# Mutating a minibinder against a putative tRNA methyltransferase

The target was a putative tRNA (adenine(37)-N6)-methyltransferase from the Terrabacteria group.

Target sequence: MSNIKLYPIGRIEVEEGNFQLVLSSKYKDSLKGLEGFSHIQGIWWFDGCDNEIDNNQLITQKPYTEGPERLGTFATRSPARPNPIAITTWEIASIDYAKGIVKVYYIDALNGTPLLDIKPYTPSLDKVGNPTVPDWCKHWPKDLEGNRDFDWEKEFNFERND

Starting binder: SLREEVIKEIKKLMKKVKRVIKKAEKSSSSPSREERKERFLEKLRDLLKALEEKLEELEKGVSPEEVEIFDRFVIAAFKDQLSEIMMNF

Predicted starting complex, target first:
């Protein structure tokens, strides 16, 4: 198996309600052409989840209240996984091309978290018109905007530890 | 008033975040999960702090234009942040 190398392209900054992706000066020119895209897919590293125990988490015991008793890690978005990579779709608030900064409206990451990559959201690649999901999550929202009023607190089993 | 309604919405969201924090703190303390649980709690506590700061701004008084921005955009962003934190639990 060949060696795989990942190079952070920058960091995530989360301070006082400000959310931004700060690219290293080496990579800032790669933002060229993002004007006009409303959304990006950010690929980032769950910092602090890169350890032997988390990286060997292959099965989770009933992580969803309506879900199966045992669920494989790849059927979840848990940070405990072989490669703690996160993917988040963000709406772009603004881009400062000279400084290499992409501002967004919210980020689920700690300040200083490594940013690995950015890809534009495009309907042709990222939208599936008629997806299906298992019965236990058919009641989940059908798009990102639906999440705002959905009670996710009730969907996760906090009382069960892995 | 709009300002009072926005304040009410922020307080409602703060109460929800506090409830999630309490649930997470009650969950197990297995060694392997303790670090993940603390990162999850840190995100929630940061969100709660941001909500508290915005509540303080609103209660001290902000321009009508700022109240409109809070109503239309800021509350939605806080809700999106909470949803994303939960979905990556």
């Amino acid at each position: 198996m060949s060696n795989i190398k990942l190079y952070p392209i920058g960091r995530i900054e989360v301070e006082e309600g400000n959310f931004q992706l700060v690219l290293s000066s080496k990579y800032k020119d790669s933002l060229k052409g993002l004007e006009g895209f409303s959304h990006i897919q950010g690929i980032w590293w769950f910092d602090g989840c890169d350890n032997e125990i988390d990286n060997n988490q292959l099965i989770t015991q009933k992580p969803y209240t309506e879900g199966p008793e045992r669920l494989g890690t790849f059927a979840t978005r848990s940070p405990a996984r072989p490669n703690p990579i996160a993917i988040t779709t963000w709406e772009i608030a603004s881009i400062d091309y000279a400084k290499g900064i992409v501002k967004v409206y919210y980020i689920d990451a700690l300040n200083g978290t490594p940013l690995l990559d950015i890809k534009p959201y495009t309907p042709s690649l990222d939208k599936v018109g008629n997806p299906t999901v298992p019965d236990w999550c058919k009641h989940w929202p059908k798009d990102l905007e639906g999440n705002r009023d959905f009670d996710w607190e009730k969907e996760f089993n906090f009382e069960r530890n892995d | 008033s709009l300002r009072e309604e926005v304040i009410k919405e922020i307080k409602k969201l703060m109460k929800k975040v506090k409830r999630v924090i309490k649930k997470a703190e009650k969950s197990s303390s297995s060694p392997s999960r303790e670090e993940r649980k603390e990162r999850f709690l840190e995100k929630l506590r940061d969100l709660l702090k941001a909500l508290e700061e915005k509540l303080e701004e609103l209660e001290k008084g902000v321009s009508p234009e700022e109240v409109e921005i809070f109503d239309r955009f800021v509350i939605a962003a806080f809700k999106d942040q909470l949803s994303e934190i939960m979905m990556n639990f």

Every effect reported here rests on a structure prediction model's score for the interface, so structures and outcomes alike were computed, not measured.

## Helix 3 and its neighbours

The first variant combined S83V and M87F in binder helix 3. S83 had hydrogen-bonded to the backbone of target N147, and M87 had rested on target W152. The modelled interaction got stronger, and this became the working design. V83 gave up the hydrogen bond but touched target N147 and W152, while F87 settled among target R77, W140, W152 and F156. Better filling of this aromatic patch probably helped, though neither mutation was tested alone.

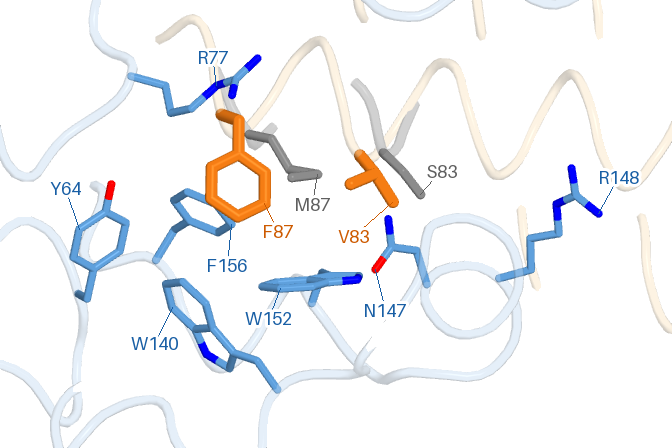
S83V and M87F near target W140, N147, W152 and F156, with old side chains gray, new ones orange and target residues blue. Dashes in these pictures mark polar contacts in a single prediction; only those that persist from model to model count as bonds in the text.

Next came R19Y, R36L, A77V and K79E. Binder R19 and K79 had formed salt bridges with target E153 and D149; R36 had touched target C49, S78 and A80, and A77 target Y105. The variant ranked lower and was dropped. Its placement was too uncertain to read contacts from, but removing positive charges opposite an acidic surface may have hurt.

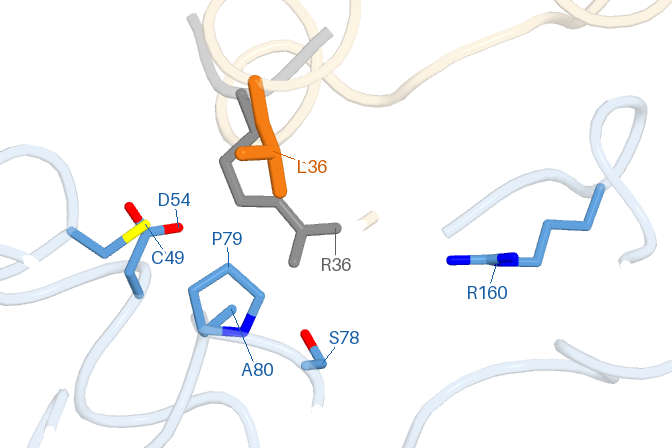
R36L beside target C49, S78, A80 and R160.

D80Q changed a binder aspartate that lay against target Y106 and formed a salt bridge with R148. The predicted gain was large, and the mutation was kept. Q80 still touched target Y106 and now hydrogen-bonded to N147, while binder K16 paired with target D151. A longer, neutral amide apparently suited this spot better, perhaps because partly burying it costs less than burying a carboxylate.

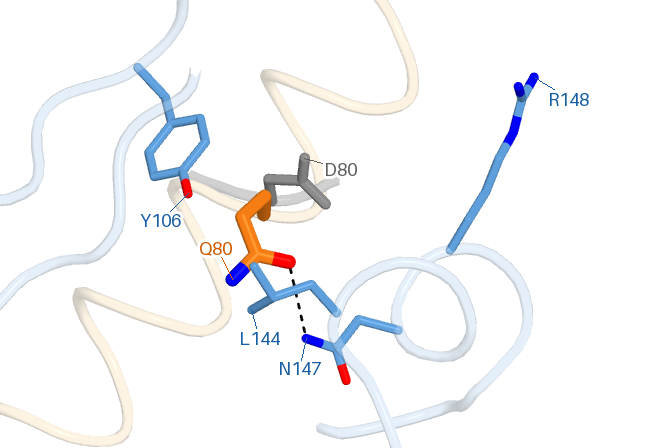
D80Q among target Y106, L144, N147 and R148.

R33Y, Q81M, E84N and N88Q came together. Binder R33 had touched target D162, and Q81 target F19, Y106 and I107. E84 had sat near the like-charged target D108, to which binder N88 hydrogen-bonded. The set was superior by the score and was carried forward. N84 hydrogen-bonded to target Y106, Q88 to both side chain and backbone of target D108, and M81 lay against the same neighbours as before; Y33 made only glancing contact. Relief of repulsion at target D108 was plausible, but the contributions could not be separated.

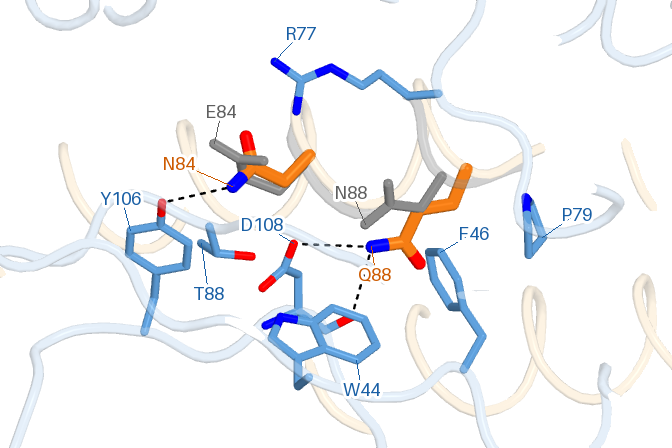
E84N and N88Q near target F46, Y106 and D108.

## The start of helix 2 and the face of helix 3

S32R and E35N altered a binder serine that touched target I53 and hydrogen-bonded to D54, and a glutamate with no consistent partner. The ranking hardly moved, so neither was kept. R32 and N35 hydrogen-bonded to the target backbone at D162 and G48, respectively, perhaps merely replacing bonds to water.

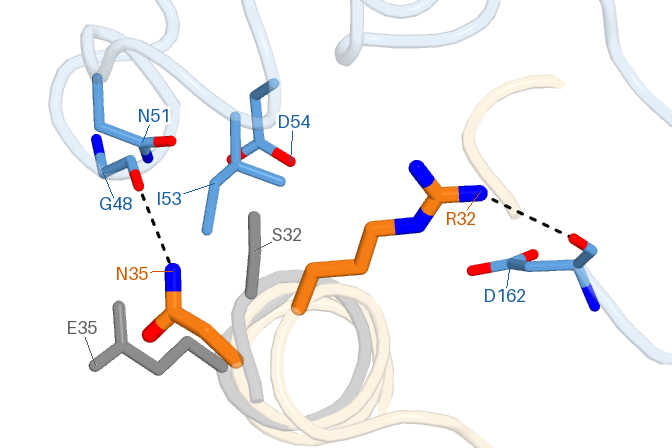
S32R and E35N near target G48, I53, D54 and D162.

Another variant carried R19K, Q80D, M81L and F87Q. Binder R19 had paired with target E153, Q80 had bonded to target N147, M81 had touched target F19, Y106 and I107, and F87 had occupied the aromatic patch. The modelled interaction got much weaker, and the variant was discarded. K19 had no lasting contact, L81 touched target Y106 and D108, and Q87 only grazed the patch. D80 regained its salt bridge to target R148. Undoing D80Q and removing the aromatic ring were the likeliest causes.

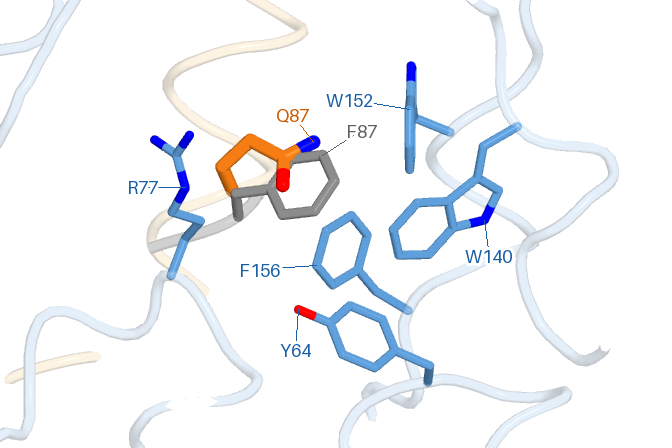
F87Q among target Y64, R77, W140, W152 and F156.

S32R was then tried alone, again replacing the serine beside target I53 and D54. It was level by the score and was not adopted. R32 kept the I53 contact without the hydrogen bond, suggesting that this bond mattered little.

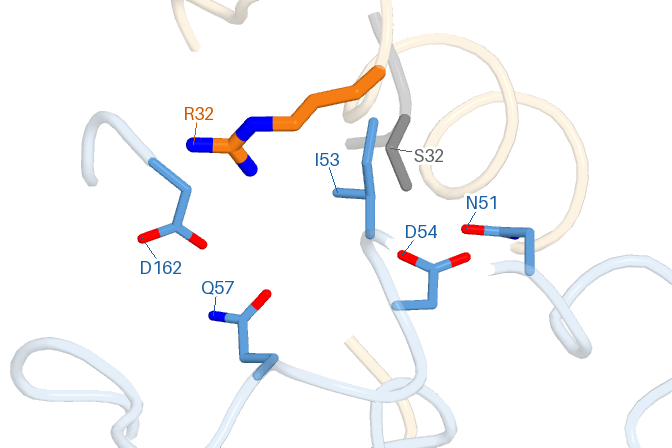
S32R beside target I53, D54 and D162.

A77G and F78M changed binder residues resting on target Y105 and Y106, and on target F19, respectively. Predicted binding was essentially unchanged, and the working design stood. G77 only brushed the tyrosines, M78 still met target F19, and binder F73 picked up target E91. Small losses and gains may have cancelled.

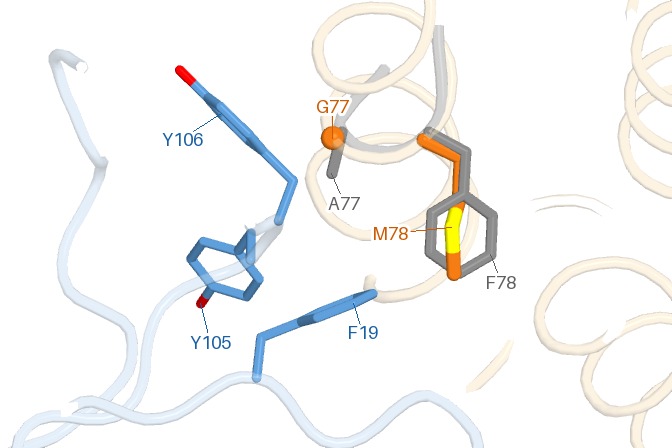
A77G and F78M against target F19, Y105 and Y106.

## The binder loop and the target's tail

S27A and F73H replaced a loop serine that skimmed target F158 through N161 and a helix 3 phenylalanine lying on target Y105. The pair was predicted to boost binding and joined the working design. A27 sat against target F158 and E159, while H73 kept target Y105 and hydrogen-bonded to E91. Binder S28 also gained hydrogen bonds to target E159. Either a closer-fitting loop or the ring's new polar contact could have been responsible.

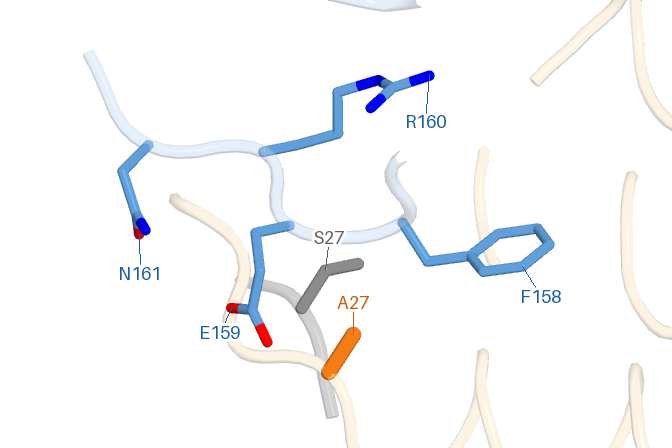
S27A alongside target F158, E159, R160 and N161.

K16Y, in helix 1, replaced the lysine paired with target D151. It ranked about the same and was left out. Y16 hydrogen-bonded to target D151 and the backbone of W152 and E153, but binder R19 lost its packing against E153. The new contacts seemingly just compensated for those given up.

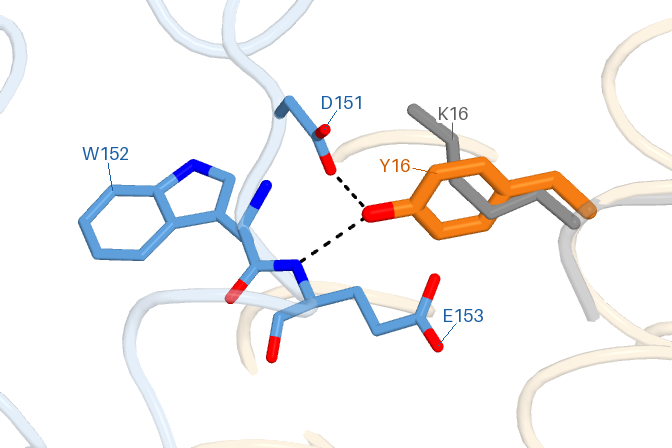
K16Y beside target D151, W152 and E153.

S29D, S30W, Y33E and M86D followed. Binder S29, S30 and Y33 had all contacted target R160, and M86 had nestled against target W152, E153 and F156. The predicted loss was large, and none was retained. The binder shifted on the target, E33 had no stable partner, and D86 was left with faint contact to target P79. Putting a charge against aromatic rings was a likely culprit, although added acidity near the acidic tail or the bulky W30 could have contributed.

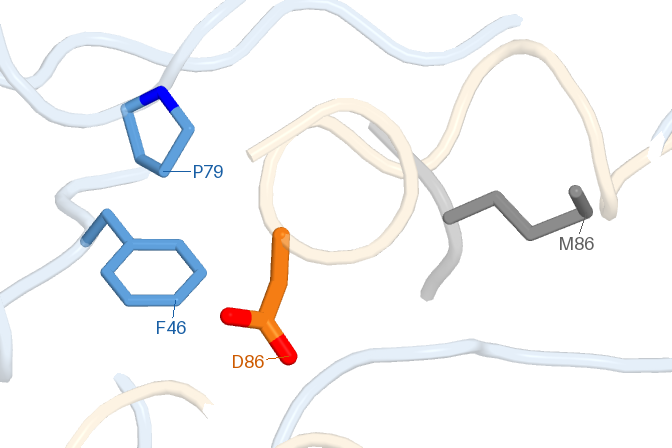
M86D near target F46 and P79, with the old binder laid onto the new pose.

S28K was paired with S32R. Binder S28 had hydrogen-bonded to target E159, R160 and N161, while S32 by now scarcely reached target I53. There was no clear predicted gain or loss, so both serines stayed. K28 retained only the backbone bond to target R160, and R32 formed a salt bridge with target D162, possibly an even trade.

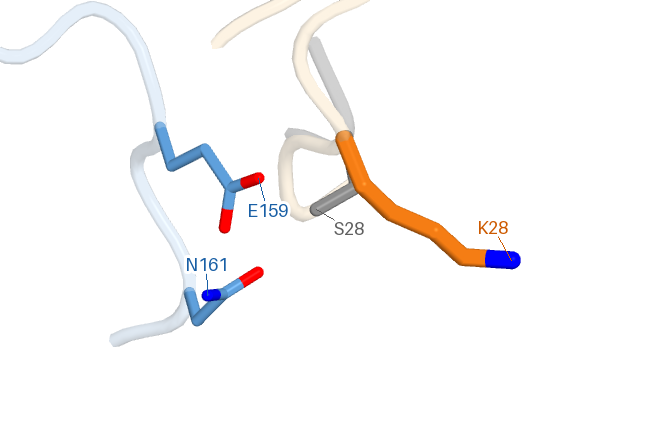
S28K near target E159 and N161.

S28Y and F78M changed that same hydrogen-bonding serine and the phenylalanine on target F19. The variant roughly tied with the working design and was set aside. Y28 lost steady contact, and binder A27 came off the tail, while M78 reached target Y106 as well as F19. Extra packing, including binder M86 on target F158, may have offset the looser loop.

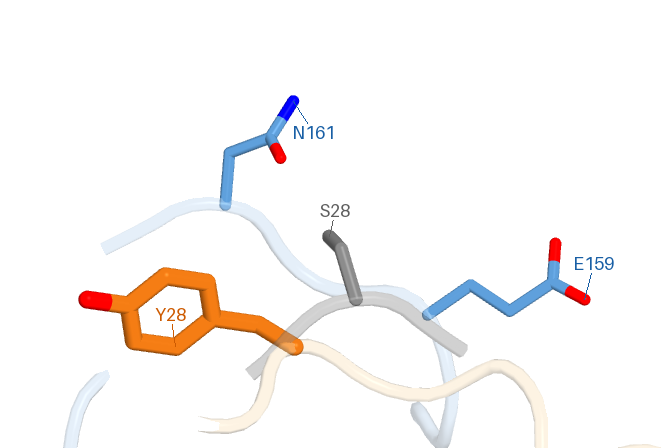
S28Y near target E159 and N161.

## The loop and the flanking helices

S28K, S29V, E53L and A76P were made together. Binder S28 and S29 had lain along the target's tail, E53 had touched target E16 and bonded to the G17 backbone, and A76 had just reached target R148. This variant ranked higher and became the working design. K28 kept backbone bonds to target E159 and R160, while V29, L53 and P76 stayed by target R160, E16 and R148, respectively. Binder M86 gained contact with target F158, and the F89 backbone bonded to target R160. Removing an acid beside target E16 may have helped, but the contacts offered no clear explanation.

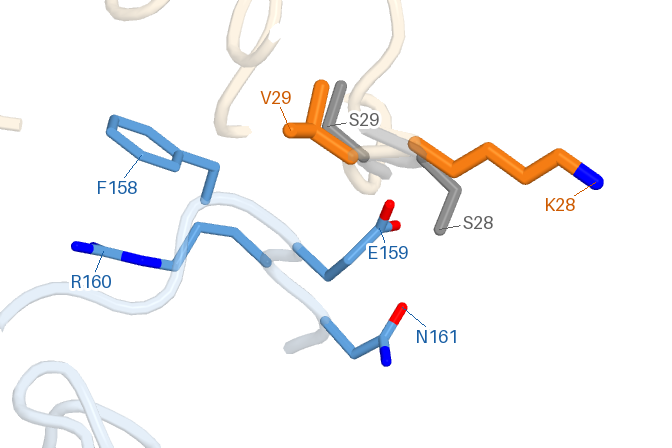
S28K and S29V along target F158, E159, R160 and N161.

S30G, R36L and R39Q altered the loop and helix 2. Binder S30 had bonded to target R160 and D162, R36 to target Q57 and S78, and R39 had touched target G48 and L110. The modelled interaction held steady, and the mutations were not kept. G30 preserved the backbone bond to target R160, L36 met target P79, and Q39 bonded to the target G48 backbone. Neither arginine therefore seemed essential.

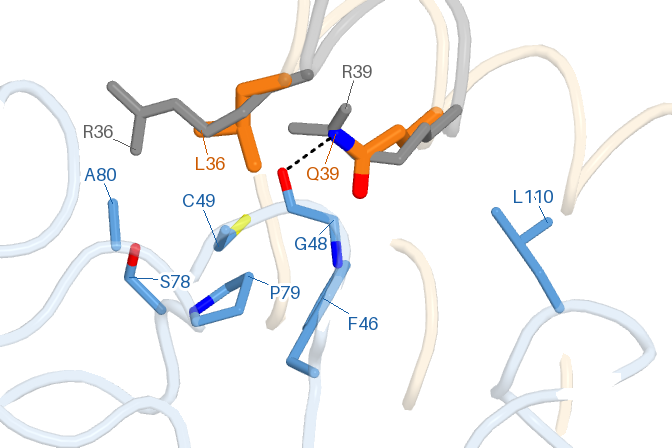
R36L and R39Q near target G48, S78, P79 and L110.

## The interface as a whole

The best design overall ranked far higher than the start and had a confidently predicted interface. It carried S27A, S28K, S29V, R33Y, E53L, F73H, A76P, D80Q, Q81M, S83V, E84N, M87F and N88Q.

Final binder: SLREEVIKEIKKLMKKVKRVIKKAEKAKVSPSYEERKERFLEKLRDLLKALELKLEELEKGVSPEEVEIFDRHVIPAFKQMLVNIMFQF

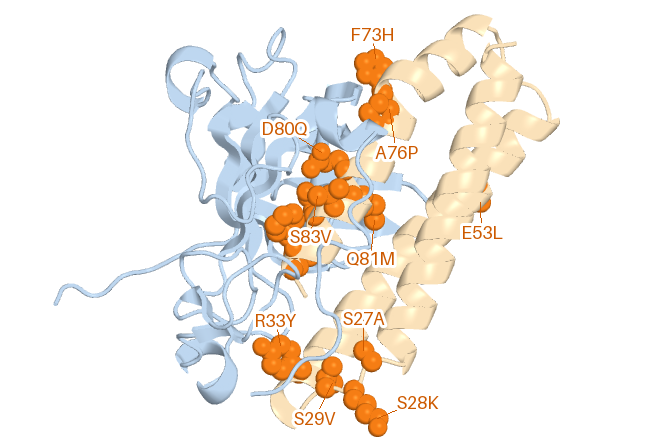
The final complex, with the target pale blue, the binder pale orange and side chains that differ from the start as orange spheres.

The predictions favored an interface built mainly on binder helix 3. The clearest single preference was glutamine over aspartate at position 80, beside target Y106 and N147. Grouped mutations pointed to an aromatic ring at binder 87 and nonpolar side chains at 83 and 86 around target W152, methionine at 81 near target F19, and neutral amides at 84 and 88 beside target D108.

Higher-ranking designs also had alanine at binder 27 against target F158, histidine at 73 by target E91, and loop backbone bonds to the target's tail. Binder positions 16, 28, 32 and 78 tolerated the substitutions tried, and new hydrogen bonds did not reliably bring a predicted gain. The predictions disfavored combinations that put polar or charged groups at binder 86 or 87, or that added negative charge opposite the target's acidic stretches.